# Substitutions in a minibinder against a bacterial Fe2OG dioxygenase domain

The target was a bacterial Fe2OG dioxygenase domain-containing protein.

Target sequence: MNEIQSNRESSEPGVPTETNDALSSVKLFKPGVPNRQFNELMRVFPHSHFVKLFQEDFRFYRTTFWYPLDRQPENIFESIAISLKPLASPSPNVIGVEWWFSVLVTNETPQWILPCHFDRDDMAVAEKDLARVHHPDRASVLFLNAVPYGELVVTDQVLTEKGTRPKQPKEMHFIRPAKNLYTVFPGYMYHGVIGRMWRPMKNTKLRIAMAVNWWTAQPAATYLNDSRECMRLFRLDAKPMSP

Starting binder: MYTLIFNFYDLKSFKEEIERLKRKLYQLFKGDFTSEVTELGKGRLKVRFDFDEENKEKVDKILDEIIFFILKILFEK

Here is the predicted structure of the unmutated complex.
Amino acid sequence: MNEIQSNRESSEPGVPTETNDALSSVKLFKPGVPNRQFNELMRVFPHSHFVKLFQEDFRFYRTTFWYPLDRQPENIFESIAISLKPLASPSPNVIGVEWWFSVLVTNETPQWILPCHFDRDDMAVAEKDLARVHHPDRASVLFLNAVPYGELVVTDQVLTEKGTRPKQPKEMHFIRPAKNLYTVFPGYMYHGVIGRMWRPMKNTKLRIAMAVNWWTAQPAATYLNDSRECMRLFRLDAKPMSP
Amino acid sequence: MYTLIFNFYDLKSFKEEIERLKRKLYQLFKGDFTSEVTELGKGRLKVRFDFDEENKEKVDKILDEIIFFILKILFEK
């Protein structure tokens, strides 16, 4: 009985990992991107710049960017999306990525820093047709720093015409942030970010991640921007990218 | 069969805490469940509990407490 060489490639160039369960919906890769590229990202957008920028304008917490994959990358963030594509293994119908920075502060936070939710196209929600909600093909997160909290939680719950099902999760995944850790899961899965339960933290640190959603059609997100505008919007140095 | 699965990725060992949870479950179910802890390398830990179907309602009643206990140990680690 031969294994079918299906449409899922087993080769993941430059990232030799055997920690992924073949049957698991959640995949992890470390490093997520080549270390040279990760170091370039952190040089272009260091922690202190995240702090300064996000303190000045709360709208950055909800700003996302669209990068159509049929165009050559023009900045480091678009280049990162290209490097992540083999790991995300999106369906052939994916045409682009919606990406943003998830910047979360966990000082004296409640049980959930980001309550569990579904990623979805707002157009389907506005039409009130839960059975036709459009989710990304893949949801994914590149963690930029290690913090001892702010685990990504992914569950086996899905959105149905009857709402979230099962009502209580029977399988849960807890992913602690780590430097250059990339995680990928089906875009329809329920997920969130946990925080401290009832005790103040001694030190407040930012939990910084680059979220990358893989879409078969450009979503109708309210604050979606052209990915080429991100350098200007983030007030970043436009240095040439290295090979 | 009623199964609960908890996967921990890139985390330090929770073995002592998981043993405490097993002891609580053993008291409540008097050994009418099985548990399996699998270490898959590179910091991945998979914890599986299997209960007889007749205990489904009892498990459902304490499931929030089980999840809450897990969240507490993540906070402590």
């Amino acid at each position: 009985m031969n294994e079918i060489q299906s449409n899922r490639e087993s080769s993941e160039p430059g990232v030799p990992t055997e920690t992924n369960d073949a049957l698991s919906s959640v995949k992890l890769f470390k490093p997520g991107v080549p270390n040279r590229q990760f170091n370039e990202l952190m040089r272009v957008f260091p922690h202190s710049h995240f702090v300064k920028l996000f303190q000045e304008d709360f709208r950055f917490y909800r700003t996302t960017f669209w990068y159509p994959l049929d165009r050559q990358p023009e900045n480091i963030f678009e280049s990162i999306a290209i490097s992540l594509k083999p790991l995300a293994s999106p369906s052939p119908n994916v045409i682009g990525v919606e990406w943003w920075f998830s910047v979360l502060v966990t000082n004296e936070t409640p049980q959930w820093i980001l309550p569990c939710h579904f990623d979805r196209d707002d157009m389907a929600v506005a039409e009130k047709d839960l059975a036709r909600v459009h989710h990304p093909d893949r949801a994914s997160v590149l963690f930029l720093n290690a913090v001892p909290y702010g685990e990504l939680v992914v569950t086996d719950q899905v959105l149905t015409e009857k709402g979230t099902r099962p009502k209580q999760p029977k399988e849960m995944h807890f992913i602690r942030p780590a430097k250059n850790l990339y995680t990928v899961f089906p875009g329809y899965m329920y997920h969130g970010v946990i925080g401290r339960m009832w005790r103040p933290m001694k030190n407040t640190k930012l939990r910084i991640a680059m979220a990358v959603n893989w879409w078969t059609a450009q979503p109708a997100a309210t604050y979606l921007n052209d990915s080429r505008e991100c350098m200007r919007l983030f007030r970043l140095d436009a240095k040439p990218m290295s090979p | 069969m009623y199964t609960l699965i908890f996967n921990f990725y890139d985390l330090k060992s929770f073995k002592e805490e998981i043993e405490r949870l097993k002891r609580k479950l053993y008291q409540l179910f008097k050994g009418d469940f099985t548990s399996e802890v699998t270490e898959l390398g590179k910091g991945r830990l998979k914890v599986r509990f299997d209960f007889d179907e007749e205990n489904k309602e009892k498990v459902d009643k304490i499931l929030d407490e089980i999840i809450f206990f897990i969240l507490k140990i993540l906070f402590e680690k």

All structures and changes in binding were computed predictions, not measurements.

## Trial 1: I5K

The I5K variant was predicted to bind worse than the starting design. In the binder's first strand, lysine kept isoleucine's backbone hydrogen bonds to target K170 and M172 and its contact with E171. The pose shifted, but these contacts did not explain the loss.

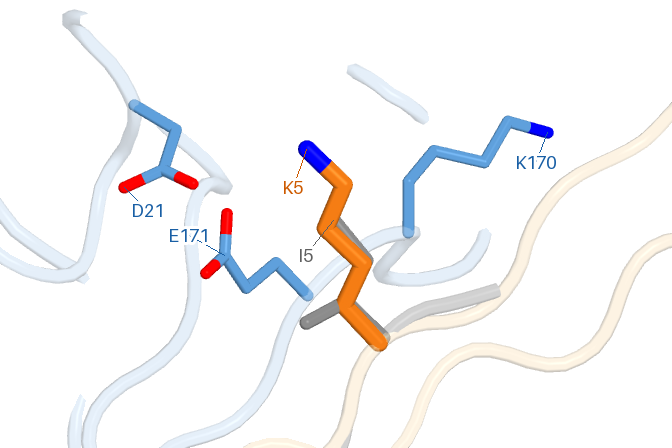
I5K near target K170 and E171, with the old side chain gray, the new one orange and target residues blue. The close-ups each come from a single predicted structure, whose polar contacts are dashed; the discussion ignores those that don't recur across predictions.

## Trial 2: L4E

The L4E variant probably bound far less strongly, by prediction. Binder L4, in strand 1, had rested against target K170; with glutamate, the binder could not be placed reliably. Despite the nearby lysine, this position may need an uncharged side chain.

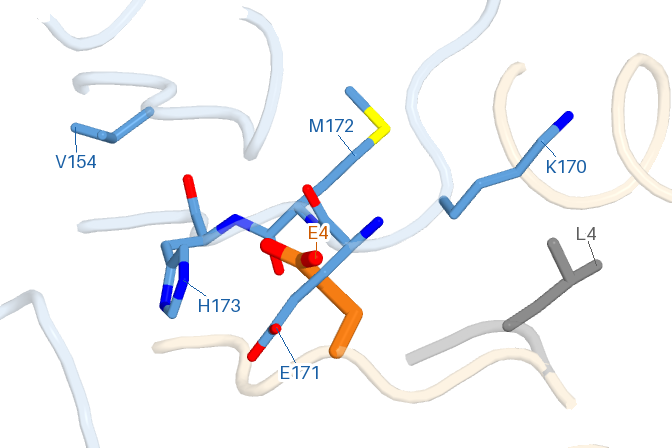
L4E laid onto the earlier pose, near target K170, E171 and M172.

## Trial 3: Y9R

Within the binder, Y9R sharply decreased predicted affinity. This strand 1 tyrosine had contacted target V26, L28, H173 and I175, hydrogen bonding to H173 and the F174 backbone. Arginine only grazed target L28 and L181, and the strand pairing changed. A flexible, charged chain probably suited this largely nonpolar patch poorly.

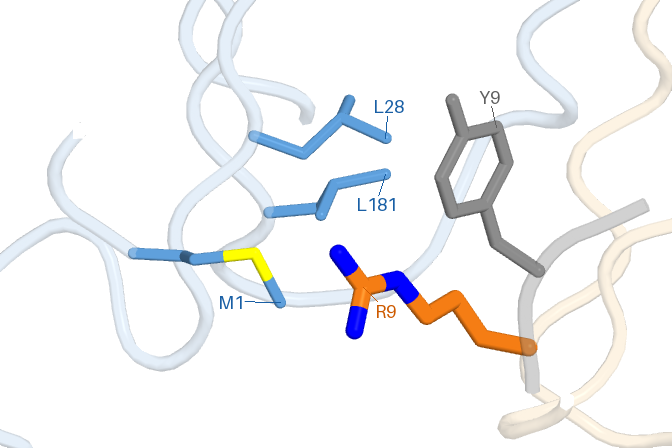
Y9R near target L28 and L181, with the old binder laid onto the new pose.

## Trial 4: L4T

Modelled binding for L4T was likely equal to that of the current lead, still the starting design. Threonine only brushed target P169 and K170, and binder Y2 lost its packing against K170. Leucine's bulk thus seemed dispensable, though L4T was not kept.

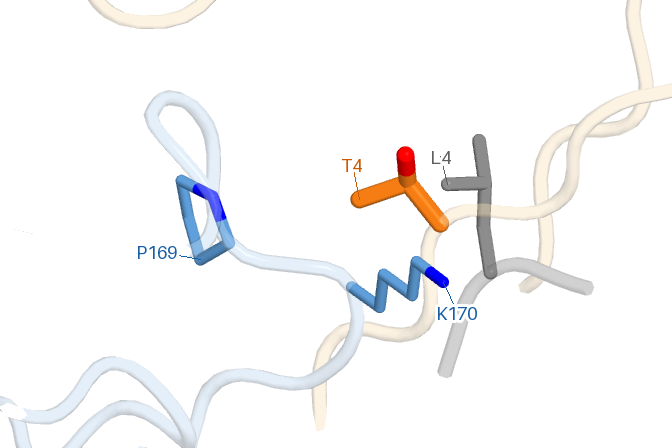
L4T beside target P169 and K170.

## Trial 5: V59I

The V59I variant was expected to associate more readily and became the current lead. In helix 2, valine had made no consistent target contact, and isoleucine just reached target Q168. The benefit may have been indirect: in the shifted pose, binder D64 hydrogen bonded to target W112 and binder F68 met target P110 and Q111, although some other contacts lapsed.

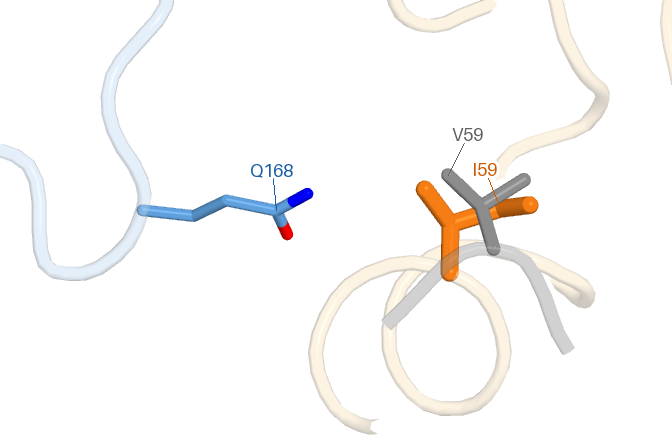
V59I near target Q168, with the old binder laid onto the new pose.

## Trial 6: Y2M

The prediction for Y2M was weaker binding. Binder Y2, in strand 1, had hydrogen bonded to the backbone of target Q168 and P169 and lain against Q168 and K170. Methionine held no lasting contact, and the pose moved.

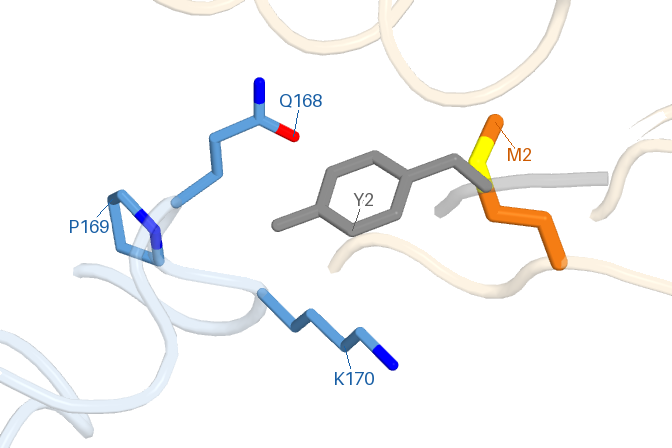
Y2M beside target Q168, P169 and K170.

## Trial 7: K72Q

As modelled, K72Q probably bound as strongly as the current lead, and it was not kept. The helix 2 lysine had only skimmed target Y149, so presumably little was lost when glutamine made no regular contact.

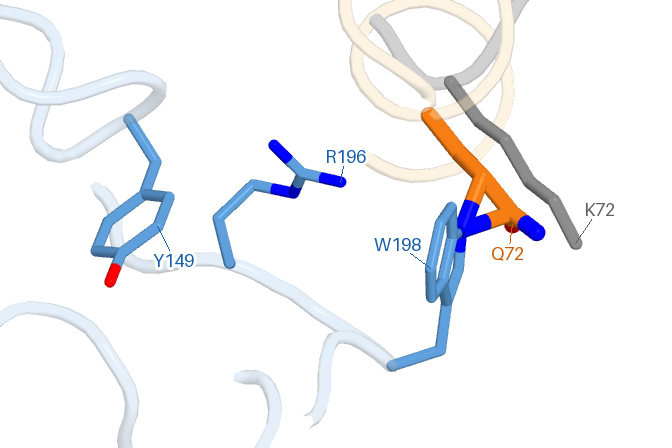
K72Q near target Y149, R196 and W198.

## Trial 8: R44G and E76Q

Together, R44G and E76Q decreased predicted affinity. Salt bridges disappeared between binder R44, in strand 3, and target D21, and between binder loop residue E76 and target R196. Either loss, or glycine's flexibility in a strand, could have been responsible.

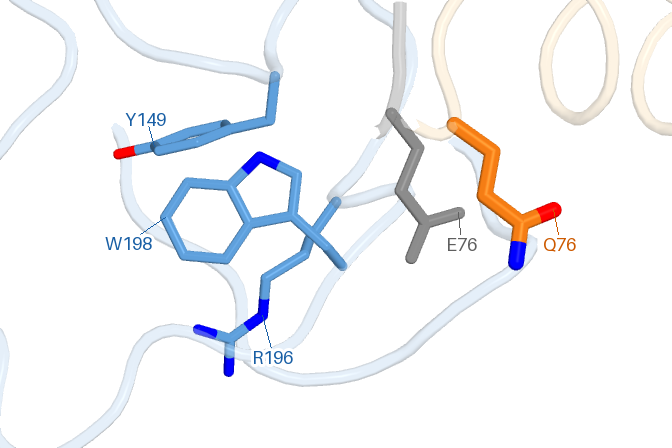
E76Q near target Y149, R196 and W198.

## Trial 9: Y2I

Computed binding for Y2I likely matched that of the current lead, which stayed. Like methionine, isoleucine lost the tyrosine's contacts, so that loss alone could not explain the Y2M result. Isoleucine's preference for strands, or a new contact between binder L11 and target K30, may have compensated.

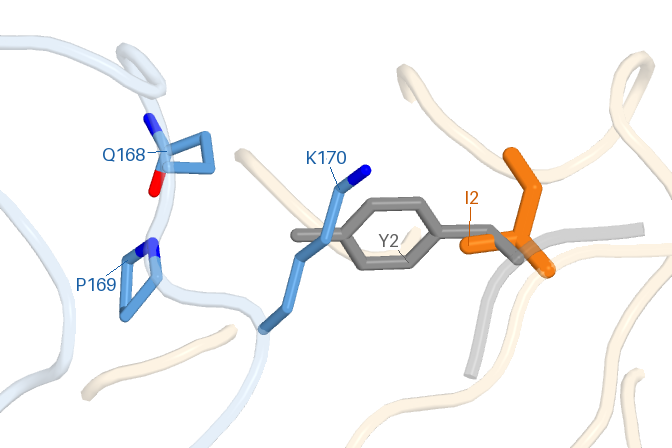
Y2I beside target Q168, P169 and K170.

## Trial 10: F6E and F68Y

The variant with F6E and F68Y was expected to associate far less readily, and no dependable pose emerged. Binder F6, in strand 1, had covered target M172 and F174, while binder F68, in helix 2, had met target P110, Q111 and I194. Burying a charge at position 6 was a plausible cause, but neither substitution was tested alone.

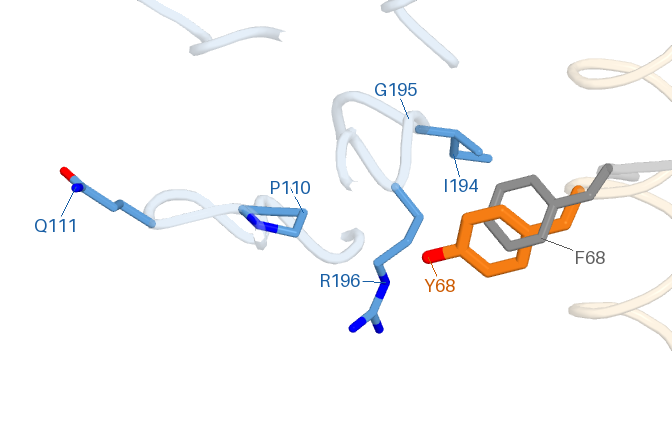
F68Y near target P110, Q111 and I194.

## Trial 11: N7M and K42G

With N7M and K42G, predicted binding was far worse. In strand 1, methionine preserved the backbone pairing but lost asparagine's side-chain hydrogen bonds to target E171 and the M172 backbone. Glycine removed a binder loop's contact with target T19, and the pose shifted. The two effects could not be separated.

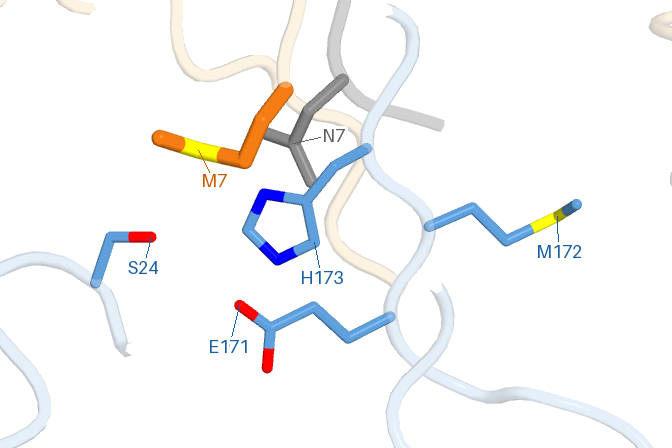
N7M beside target E171, M172 and H173.

## Trial 12: K56D

The K56D variant probably bound more strongly, by prediction, and became the current lead, retaining V59I. The helix 2 lysine had scarcely reached target Q168. Aspartate settled against it and formed a salt bridge with target K167, while binder I59 and D60 gained contacts with Q168. Reversing the charge plausibly turned repulsion into attraction.

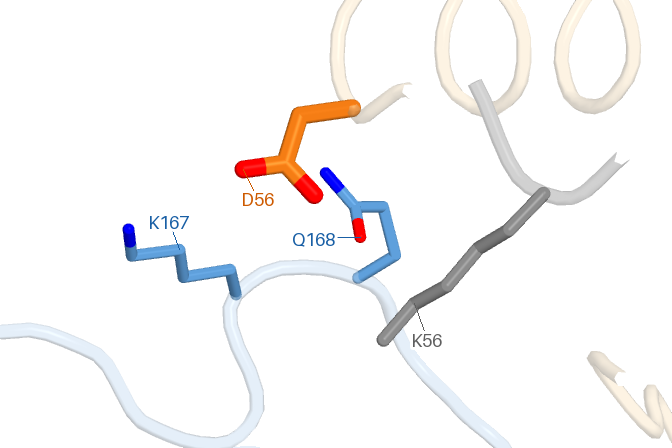
K56D beside target K167 and Q168, with the old binder laid onto the new pose.

## Trial 13: D64M and F75Y

Within helix 2, D64M and F75Y greatly decreased predicted affinity. Methionine lost aspartate's faint contact with target W112. Where phenylalanine had met only target R176, tyrosine also reached P148, Y149 and R196 and hydrogen bonded to E151. The pose shifted, and these richer contacts did not explain the decline.

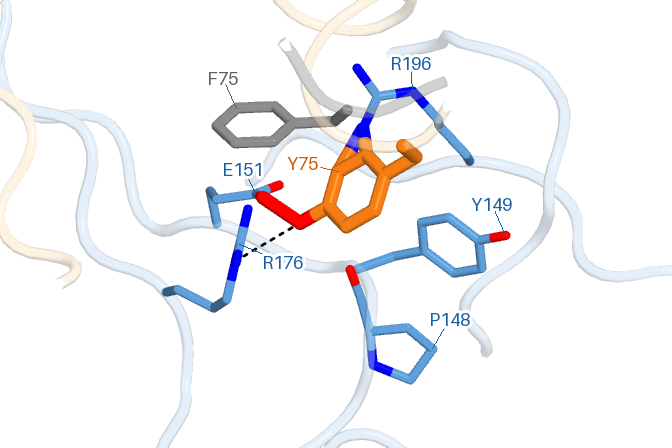
F75Y near target Y149, E151, R176 and R196, with the old binder laid onto the new pose.

## Trial 14: F68H

Modelled binding for F68H was likely far worse than that of the current lead. Phenylalanine had lain against target P110 and I194, whereas histidine found no stable contact and the binder shifted. The smaller, more polar ring probably could not cover this hydrophobic surface.

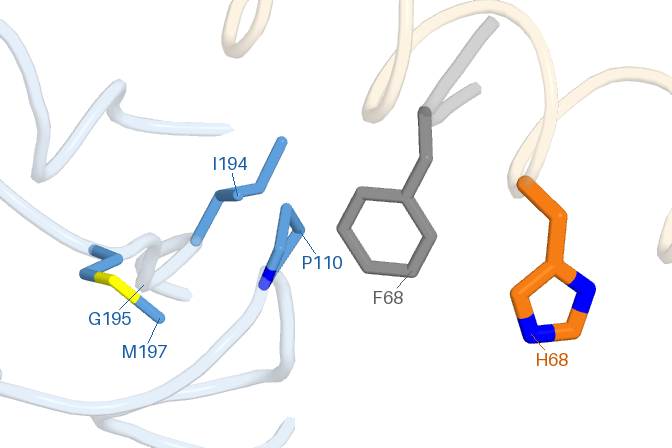
F68H near target P110 and I194.

## Trial 15: Y9H

The Y9H variant was expected to associate less readily. Histidine kept the contact with target L28 and the hydrogen bond to H173, and gained a backbone bond to F174, but no longer packed against H173. A smaller ring seemed a partial substitute, costing less than arginine had on the starting design.

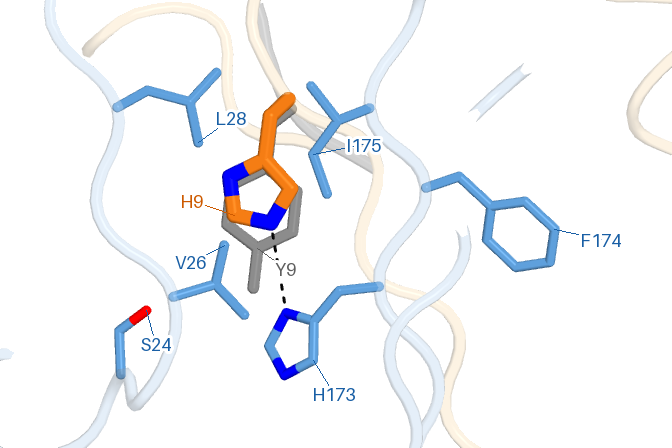
Y9H near target L28, H173 and F174.

## Trial 16: L4V and D64M

The variant with L4V and D64M was predicted to bind better and became the current lead. Valine, which favors strands, stayed against target K170 but lost M172. Methionine lay against target W112, which aspartate had hardly touched, plausibly giving that ring a nonpolar partner. Neither substitution could take sole credit, and D64M had fared badly alongside F75Y.

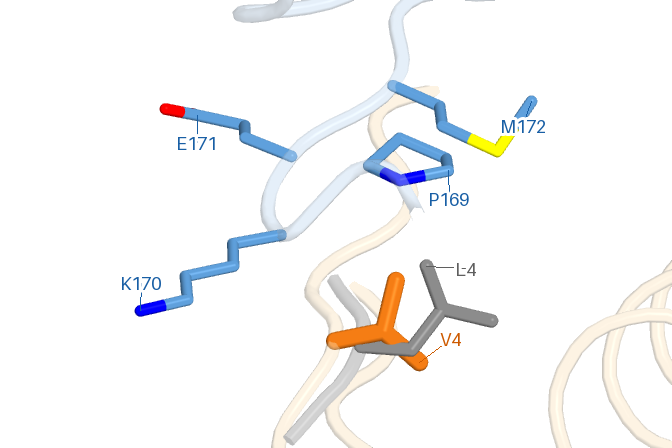
L4V beside target K170 and M172.

## Trial 17: L71A

The L71A variant probably bound far less strongly, as modelled. The helix 2 leucine had spanned target I194 and R196, but alanine reached only R196. The pose moved and binder M64 left target W112, suggesting that leucine's bulk helped seat the helix.

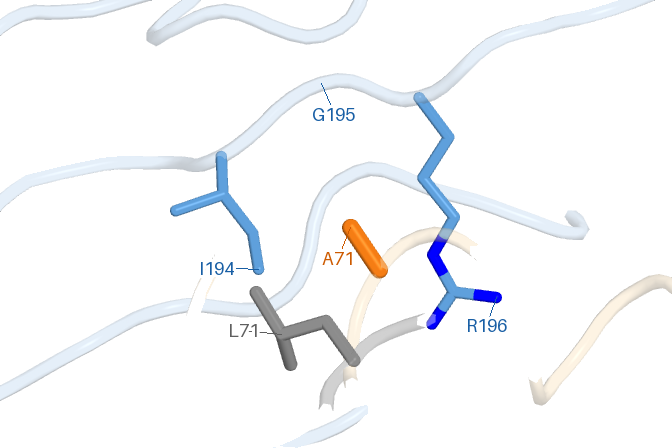
L71A near target I194 and R196, with the old binder laid onto the new pose.

## Trial 18: F8P

Within strand 1, F8P sharply decreased predicted affinity. Contact with target F174 vanished, and contacts at the start of the binder strand rearranged. Proline lacks both an aromatic ring and a backbone NH, so it may have disrupted packing and strand geometry together.

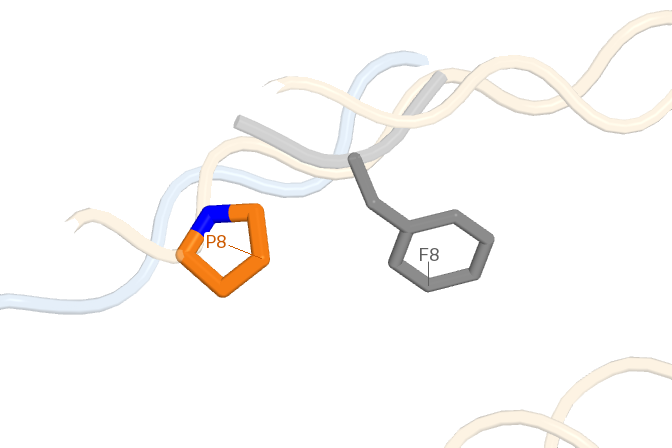
F8P with the old binder laid onto the new pose and no target residue close enough to draw.

## The final design and what the target wants

The best design came from trial 16 and carried L4V, K56D, V59I and D64M. It was predicted to bind far better than the start, with a confidently modelled interface.

Final binder: MYTVIFNFYDLKSFKEEIERLKRKLYQLFKGDFTSEVTELGKGRLKVRFDFDEENDEKIDKILMEIIFFILKILFEK

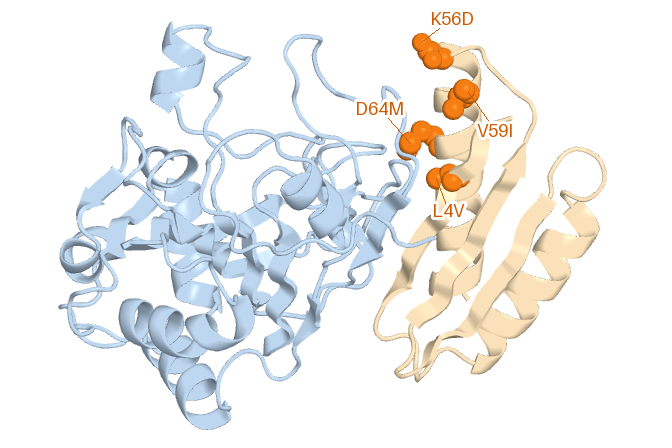
The final complex, with the target pale blue, the binder pale orange and side chains that differ from the start as orange spheres.

The predictions favored a binder strand paired, through the backbones of I5 and N7, with target K170, M172 and F174. Along it, they favored an uncharged residue at position 4, aromatic F6 and F8 over target F174, and Y9 against target L28 and H173. Polar N7 hydrogen bonded to target E171, though it and F6 were changed only alongside other residues.

On helix 2, the predictions favored aspartate at 56 facing target K167, isoleucine at 59 beside target Q168, and large hydrophobic residues at 68 and 71 against target I194. Methionine at 64 was favored only together with V4.

The predictions disfavored charge at binder positions 4, 5 and 9, proline in the paired strand, and smaller side chains at 9, 68 and 71. They also went against the paired removal of the salt bridges made by binder R44 and E76.